The binder, a nanobody, covers a surface of β-strands and adjoining loops on pyrimidine/purine nucleoside phosphorylase from Gammaproteobacteria. All structures and binding changes here are computed, and none has been checked by measurement.

Target sequence: MPEINQYFDGQVVSIAYQGEHLATTVGVMQSGRYTFNTTQHETMSIIDGEVRVKFAQHTEFTRFSSGSQFQVEADSQFDIEVLRPSAYLCTYS

Starting nanobody: QVQLQESGGGLVQAGGSLRLSCAASGSTSRIVATGWYRQAPGKQRELLASINKRGITSYADSVKDRFTISRDNAKNTVYLQINSLKPEDTAVYYCNSLVKKSPIRHVEYWGQGTQVTVSS

Modelled complex:
Amino acid sequence: MPEINQYFDGQVVSIAYQGEHLATTVGVMQSGRYTFNTTQHETMSIIDGEVRVKFAQHTEFTRFSSGSQFQVEADSQFDIEVLRPSAYLCTYS
Amino acid sequence: QVQLQESGGGLVQAGGSLRLSCAASGSTSRIVATGWYRQAPGKQRELLASINKRGITSYADSVKDRFTISRDNAKNTVYLQINSLKPEDTAVYYCNSLVKKSPIRHVEYWGQGTQVTVSS
Repeated sequence: MPEINQYFDGQVVSIAYQGEHLATTVGVMQSGRYTFNTTQHETMSIIDGEVRVKFAQHTEFTRFSSGSQFQVEADSQFDIEVLRPSAYLCTYS
Repeated sequence: QVQLQESGGGLVQAGGSLRLSCAASGSTSRIVATGWYRQAPGKQRELLASINKRGITSYADSVKDRFTISRDNAKNTVYLQINSLKPEDTAVYYCNSLVKKSPIRHVEYWGQGTQVTVSS
């Protein structure tokens, strides 16, 4: 049975599974601002939606919309502003 | 299992300060990050600050100049220093810890909350 993650009092929900090559989550985020903390390297693909992301040690937000992706190193953090409800796929390496 | 206990709330005059504490017990070695939230009556819970196990912090824009999050690893306690308090800061303050169950599975744990009331 696929496992469910809930973050930020249920504002972000994902489903976890083992992909062919990498552990993977598929999730949805309500509009809002969140701080994500990583333990592994993550590649996050925005499937449907629009977000702005400020990486650790960066001073500015970068926009990511449907079809774009970004990576975050292990043991790091990013702030994300979800401009409208968005769906994503995240792989862990 | 992780248990979180908030303390340090209370009644304070505008302009004053409080230090809130979030003491963690149980299986604390797998805590990835701890955050502070607040919820005023009739409003949604809002994230104020977070700190991860490497000490990286983040703050909501509304509080970044007045609030400071810190951690004492020896005591398994995360603090929120809340300065220059205003009546609109009146709320129940909650701590929350994100616990890693596996590389891709995490669970949130919440404390019971501590009331902060700021009089004018």

Numbering runs sequentially along each chain, not by an antibody scheme. Each design makes swaps in the parent sequence, the best nanobody so far.

## Design 1

Is there any binding benefit from S58R with R105Q?

Result: None, the pair is a large predicted liability. In the parent, Ser58 in CDR2 hydrogen-bonds to target Thr35 and Asp79, while Arg105 in CDR3 forms a salt bridge with target Glu3. The variant has no reliable pose, so crowding at 58 and lost charge at 105 are only possible explanations.

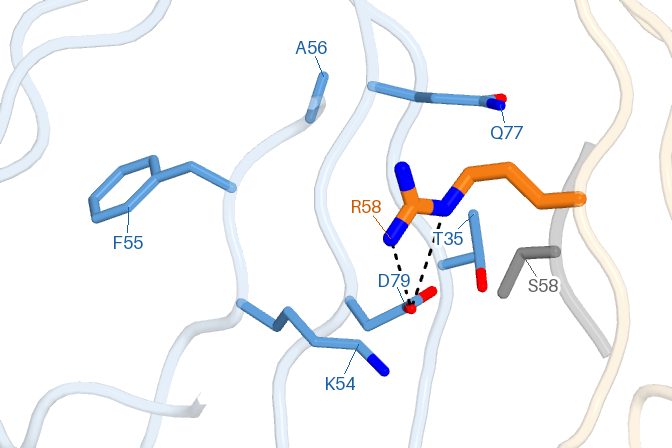
S58R near target Thr35, Gln77 and Asp79, with the old side chain gray, the new one orange and target residues blue. Dashes in these pictures mark polar contacts in a single prediction; the discussion ignores those that don't recur across predictions.

## Design 2

How does K53R with S58K and K100R compare with the parent sequence?

Result: It probably underperforms by far. The parent's Lys53 pairs with target Asp75, and its Lys100 hydrogen-bonds to target Thr39. Both swaps preserve charge, yet the variant cannot be placed confidently. Suspicion falls on again replacing small Ser58 with a long, positive residue, though that swap is never tested alone.

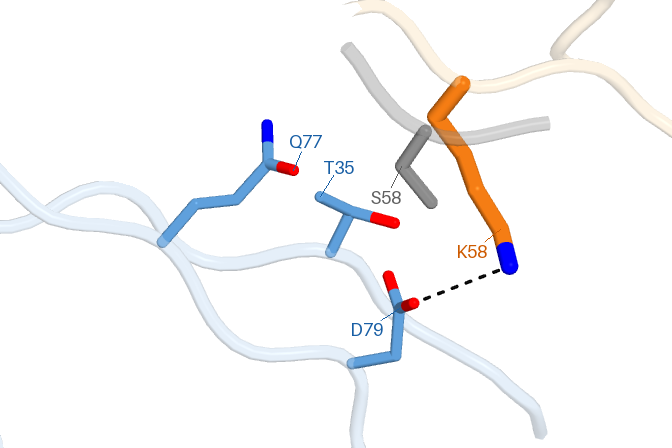
S58K near target Thr35, Gln77 and Asp79.

## Design 3

Gain, loss or no change from N52H?

Result: A predicted gain. Asn52 in CDR2 hydrogen-bonds to target Asn37 and the Ser76 backbone. Histidine instead lies against Asn37 and Asp75 and bonds to the Thr38 backbone, so its ring plausibly adds packing while staying polar. Nearby, binder Ser50 picks up the Asn37 bond, and binder Arg54 gains a salt bridge with Asp75. N52H carries forward.

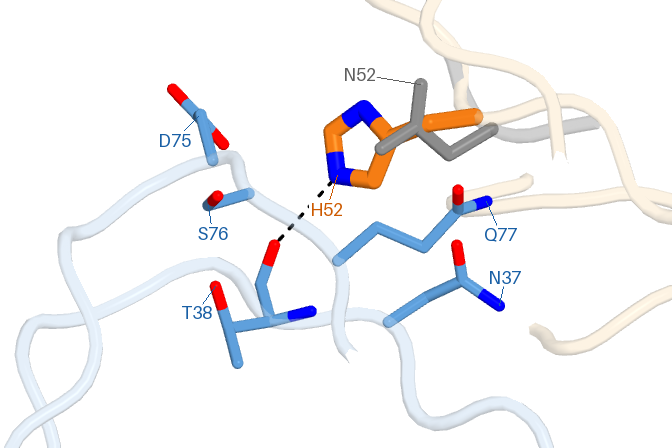
N52H near target Asn37, Thr38, Asp75 and Ser76.

## Design 4

What would you expect from S50N with H106R?

Result: Expect stronger binding, probably. Asn50 in CDR2 keeps serine's contacts with target Thr35 and Asn37. Arg106 in CDR3 keeps histidine's backbone bond to target Asn5 and packing on Tyr7, and adds a hydrogen bond to Thr39. Its longer reach may help, though neither swap is isolated. Both carry forward.

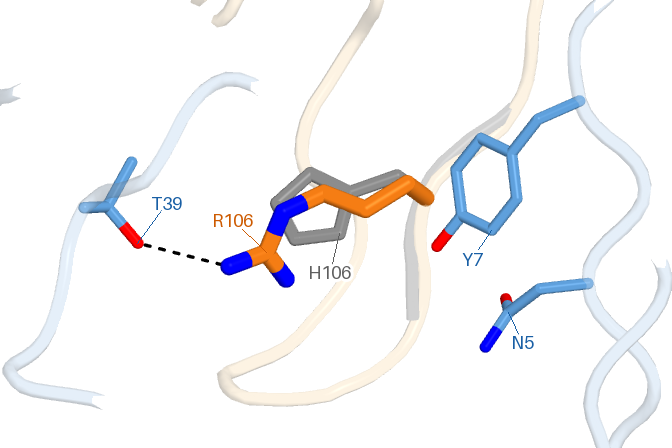
H106R near target Asn5, Tyr7 and Thr39.

## Design 5

Does binding get worse or better with I56L and I104S?

Result: Better, most likely. Leu56 in CDR2 still touches target Ser76 and Gln77, but loses Ala56 and a backbone bond to Gln77. Ser104 in CDR3 gives up target Ala16 and Ala23 while keeping Tyr92 and a backbone bond to Asn5. These losses don't explain the improvement, but CDR3 may settle better: binder Pro103 now meets target Gln40, and binder Arg106 pairs with target Glu42. Both swaps carry forward.

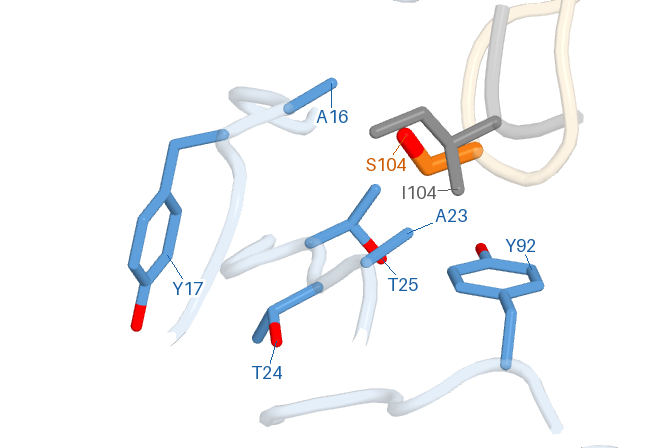
I104S near target Ala16, Ala23 and Tyr92.

## Design 6

Is there any binding benefit from R106I?

Result: None, it is a predicted liability. Isoleucine still rests on target Tyr7, but arginine's salt bridge with Glu42 and backbone bond to Asn5 disappear. Hydrophobic contact alone seems insufficient here.

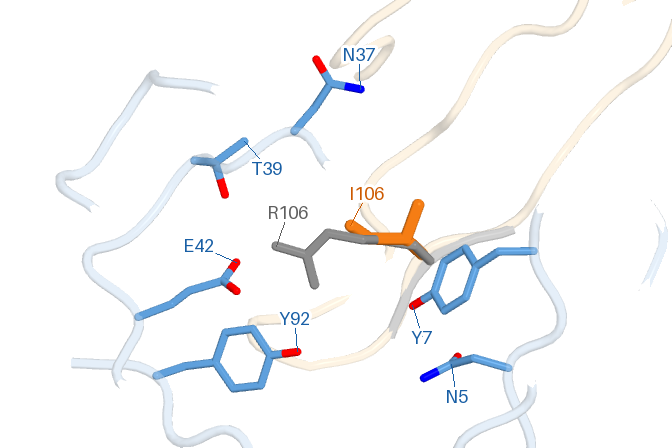
R106I near target Asn5, Tyr7 and Glu42.

## Design 7

How does P103H with E108W compare with the parent sequence?

Result: It probably falls far short. In the parent's CDR3, Pro103 touches target Gln40, while Glu108 lies against target Tyr7 and bonds to the Phe8 backbone. No dependable pose emerges. Losing proline's rigidity or glutamate's hydrogen-bond acceptors could be responsible.

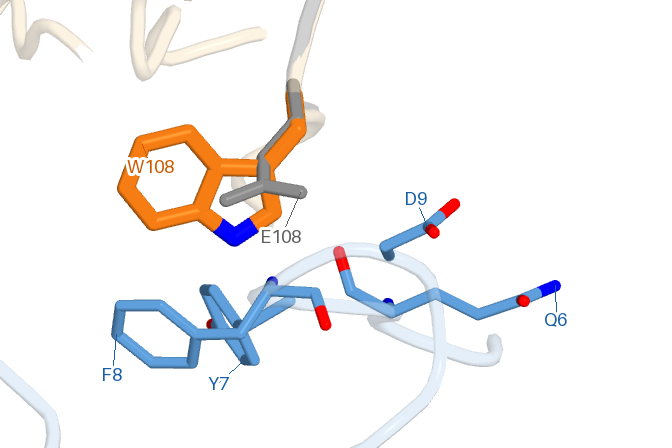
E108W overlaid on the parent's pose, near target Tyr7, Phe8 and Asp9.

## Design 8

Gain, loss or no change from R54G with L56V?

Result: A large predicted loss. Arg54 in CDR2 forms a salt bridge with target Asp75, whereas glycine makes no lasting contact. The shorter Val56 keeps target Gln77 but loses Ser76. Both swaps thin the same patch, so either could contribute.

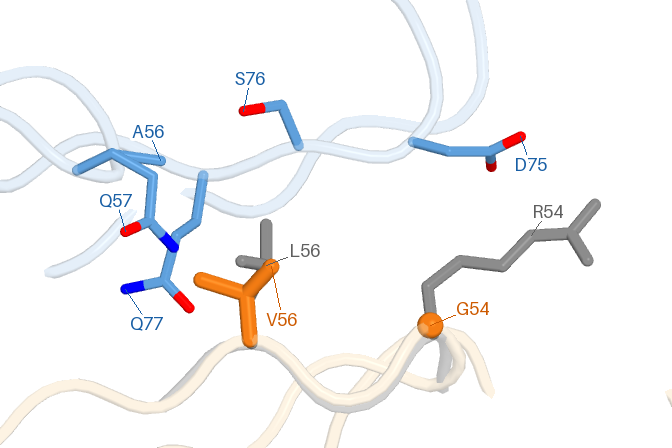
L56V and R54G near target Asp75, Ser76 and Gln77.

## Design 9

What would you expect from R54P with S104G?

Result: Expect much weaker binding. Pro54 loses arginine's hold on target Asp75. Gly104 keeps the backbone bond to target Asn5 but leaves Tyr92. New bonds from binder Asn50 and Lys53 apparently cannot compensate. This second setback without Arg54 suggests that its salt bridge matters.

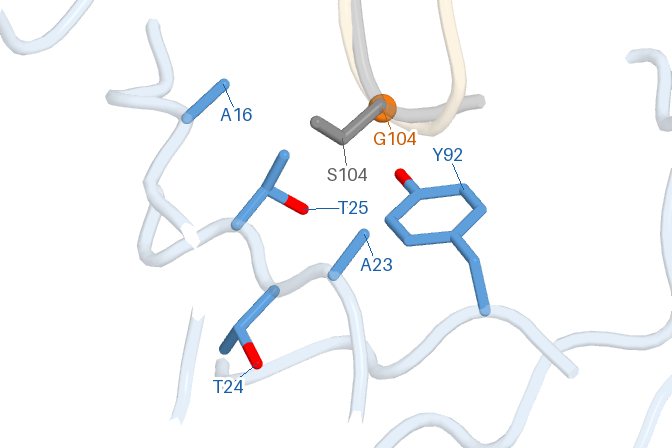
S104G near target Ala16, Ala23 and Tyr92.

## Design 10

Does binding get worse or better with H52N?

Result: Worse, most likely. The restored asparagine only grazes the target, losing histidine's packing on Asn37 and Asp75 and its bond to the Thr38 backbone. Swaps in both directions now support histidine here.

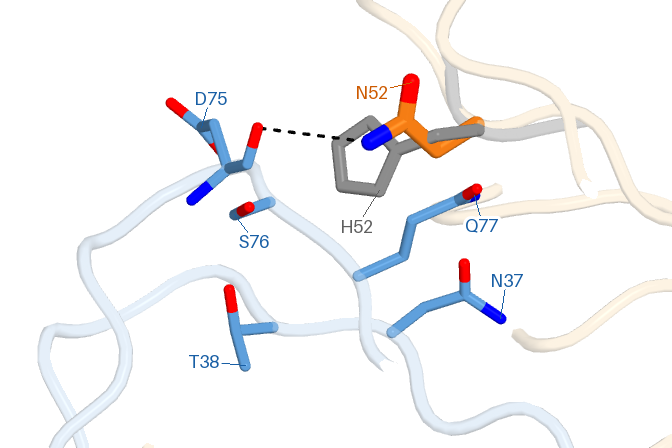
H52N near target Asn37, Thr38 and Asp75.

## Design 11

Is there any binding benefit from L98D, K100E and K101R together?

Result: Yes, a predicted benefit. Within CDR3, Asp98 largely gives up leucine's contact with target Tyr7. Glu100 keeps lysine's bond to target Thr39, whose hydroxyl can partner either charge, but loses Gln40. Neither residue at 101 holds the target steadily. Binder Arg106 trades its Glu42 salt bridge for a bond to the target's Asn37 backbone, and binder Glu108 regains one to the Asp9 backbone. The benefit may therefore be indirect. All three swaps carry forward.

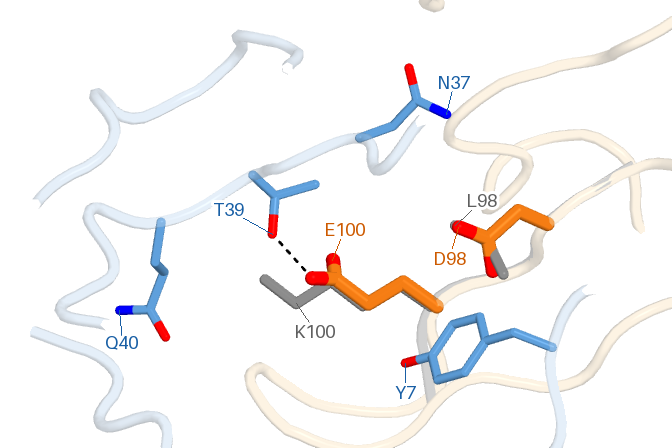
K100E and L98D near target Tyr7, Asn37, Thr39 and Gln40.

## Design 12

How does N50R with H52Q compare with the parent sequence?

Result: It probably underperforms badly. The parent's Asn50 and His52 both engage target Asn37, and the variant finds no convincing pose. Arginine may be too long for this spot, and glutamine lacks histidine's ring.

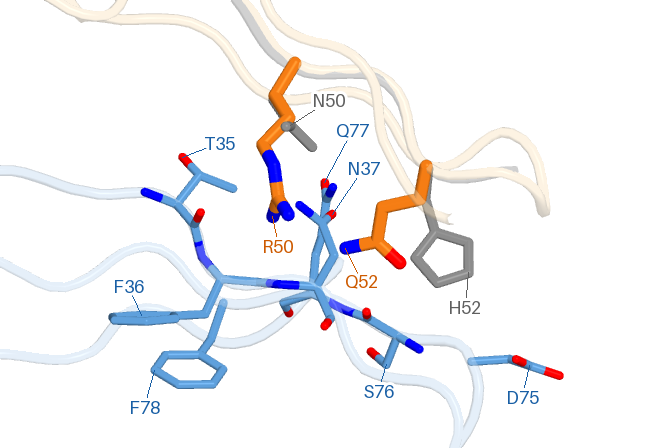
H52Q and N50R overlaid on the parent's pose, near target Thr35, Asn37 and Asp75.

## Design 13

Gain, loss or no change from S104D with R106F?

Result: A large predicted loss. Asp104 still touches target Tyr92, and Phe106 touches target Tyr7, but both positions lose their backbone bonds to Asn5. Arginine's bond to the Asn37 backbone also goes. The swaps may shift CDR3 away from the target strand.

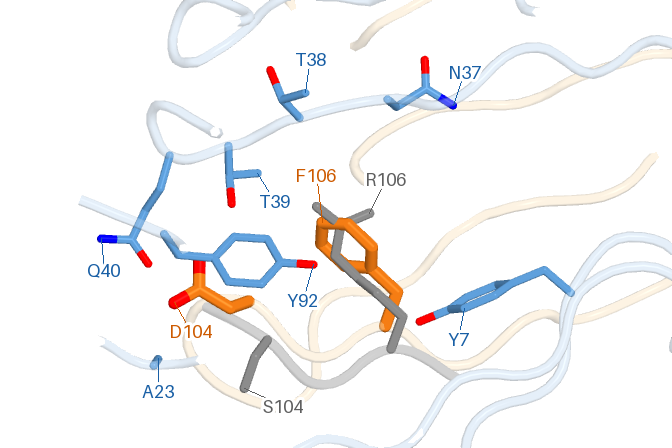
R106F and S104D near target Tyr7, Asn37 and Tyr92.

## Design 14

What would you expect from A33D with E100I?

Result: Expect far weaker binding. In the parent, Ala33 in CDR1 sits against target Asn37, and Glu100 bonds to target Thr39. The variant's placement is uncertain. Aspartate may force a charge into a tight space, while isoleucine's side chain cannot hydrogen-bond.

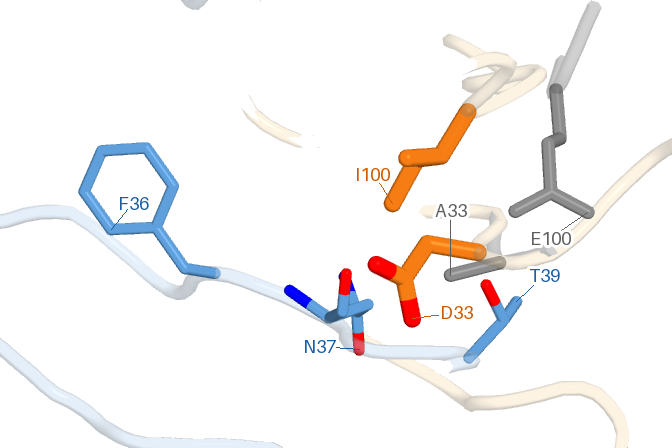
A33D and E100I overlaid on the parent's pose, near target Asn37 and Thr39.

## Design 15

Does binding get worse or better with T57S?

Result: Much worse, most likely. Thr57 in CDR2 bonds to target Gln77 through its backbone, which serine could also do, yet no trustworthy pose results. The contacts don't explain this. Threonine's branching may help keep the backbone extended.

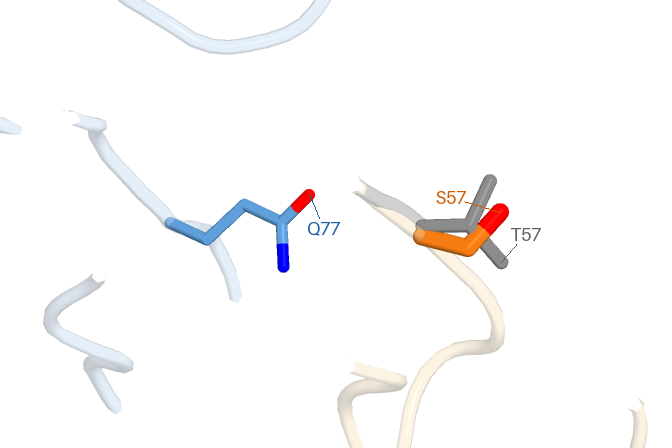
T57S overlaid on the parent's pose, near target Gln77.

## Design 16

Is there any binding benefit from A33S, R101Y and S104Y together?

Result: None, they are a predicted liability. Ser33 adds a hydrogen bond to target Asn37, and position 101 still makes no stable contact. Tyr104 keeps the bond to target Asn5 and trades Tyr92 for Ala16, Tyr17, Gln18 and Ala23. The added contacts don't account for the decline, and no swap can be singled out.

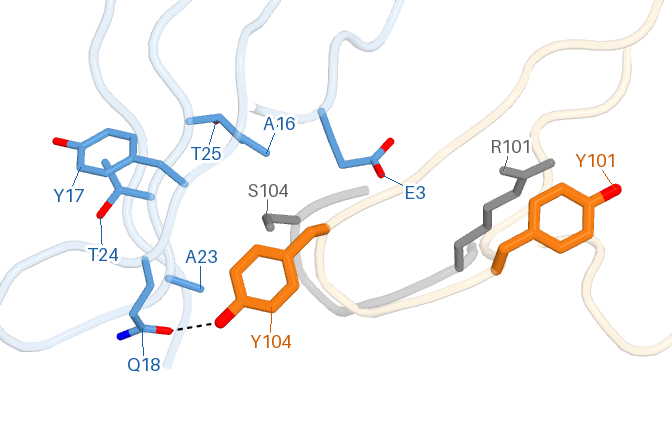
S104Y and R101Y with target Ala16, Tyr17, Gln18 and Ala23.

## Design 17

How does L56Y with P103D compare with the parent sequence?

Result: It probably does far worse. The parent's Leu56 rests on target Ser76 and Gln77, and its Pro103 on target Gln40. The variant cannot be positioned reliably. Tyrosine may be too bulky, or CDR3 may need proline's stiffness.

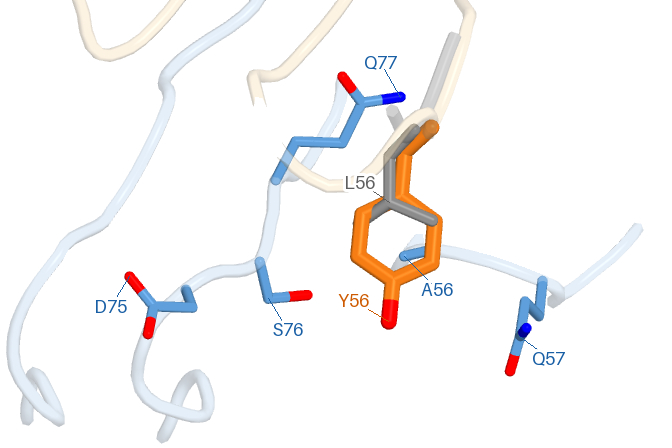
L56Y near target Ala56, Ser76 and Gln77.

## What this target wants

Design 11 is the best overall and is predicted to bind far better than the start. It carries S50N, N52H, I56L, L98D, K100E, K101R, I104S and H106R.

Final nanobody: QVQLQESGGGLVQAGGSLRLSCAASGSTSRIVATGWYRQAPGKQRELLANIHKRGLTSYADSVKDRFTISRDNAKNTVYLQINSLKPEDTAVYYCNSDVERSPSRRVEYWGQGTQVTVSS

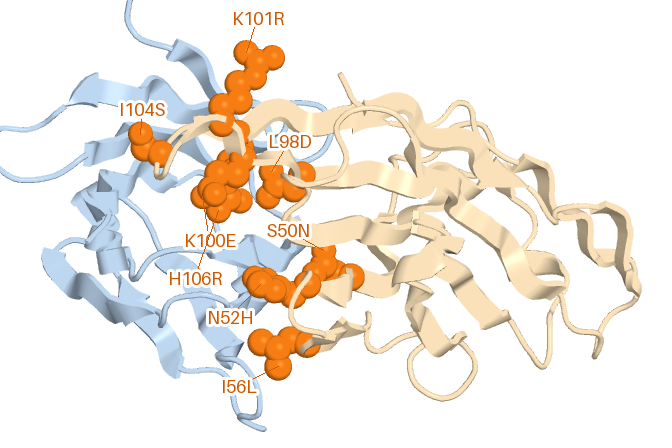
The final complex, with the target pale blue, the binder pale orange and side chains that differ from the start as orange spheres.

In CDR2, the predictions favor compact polar residues at 50 and 58, facing target Asn37 and Asp79, and histidine at 52 between target Asn37 and Asp75. They also favor Arg54 paired with target Asp75, a medium aliphatic residue at 56, and threonine at 57 beside target Gln77.

In CDR3, they favor a hydrogen-bonding side chain at 100 for target Thr39, proline at 103, and serine at 104 against target Tyr92. Binder Arg105 pairs with target Glu3, while binder Arg106 and Glu108 combine packing on target Tyr7 with bonds to the target backbone.

The predictions argue against long positive residues at binder positions 50 and 58, hydrophobic replacements at 106, and swaps that break the backbone bonds to target Asn5. Single swaps support His52, Thr57 and Arg106. The other preferences rest on combined swaps and are less certain.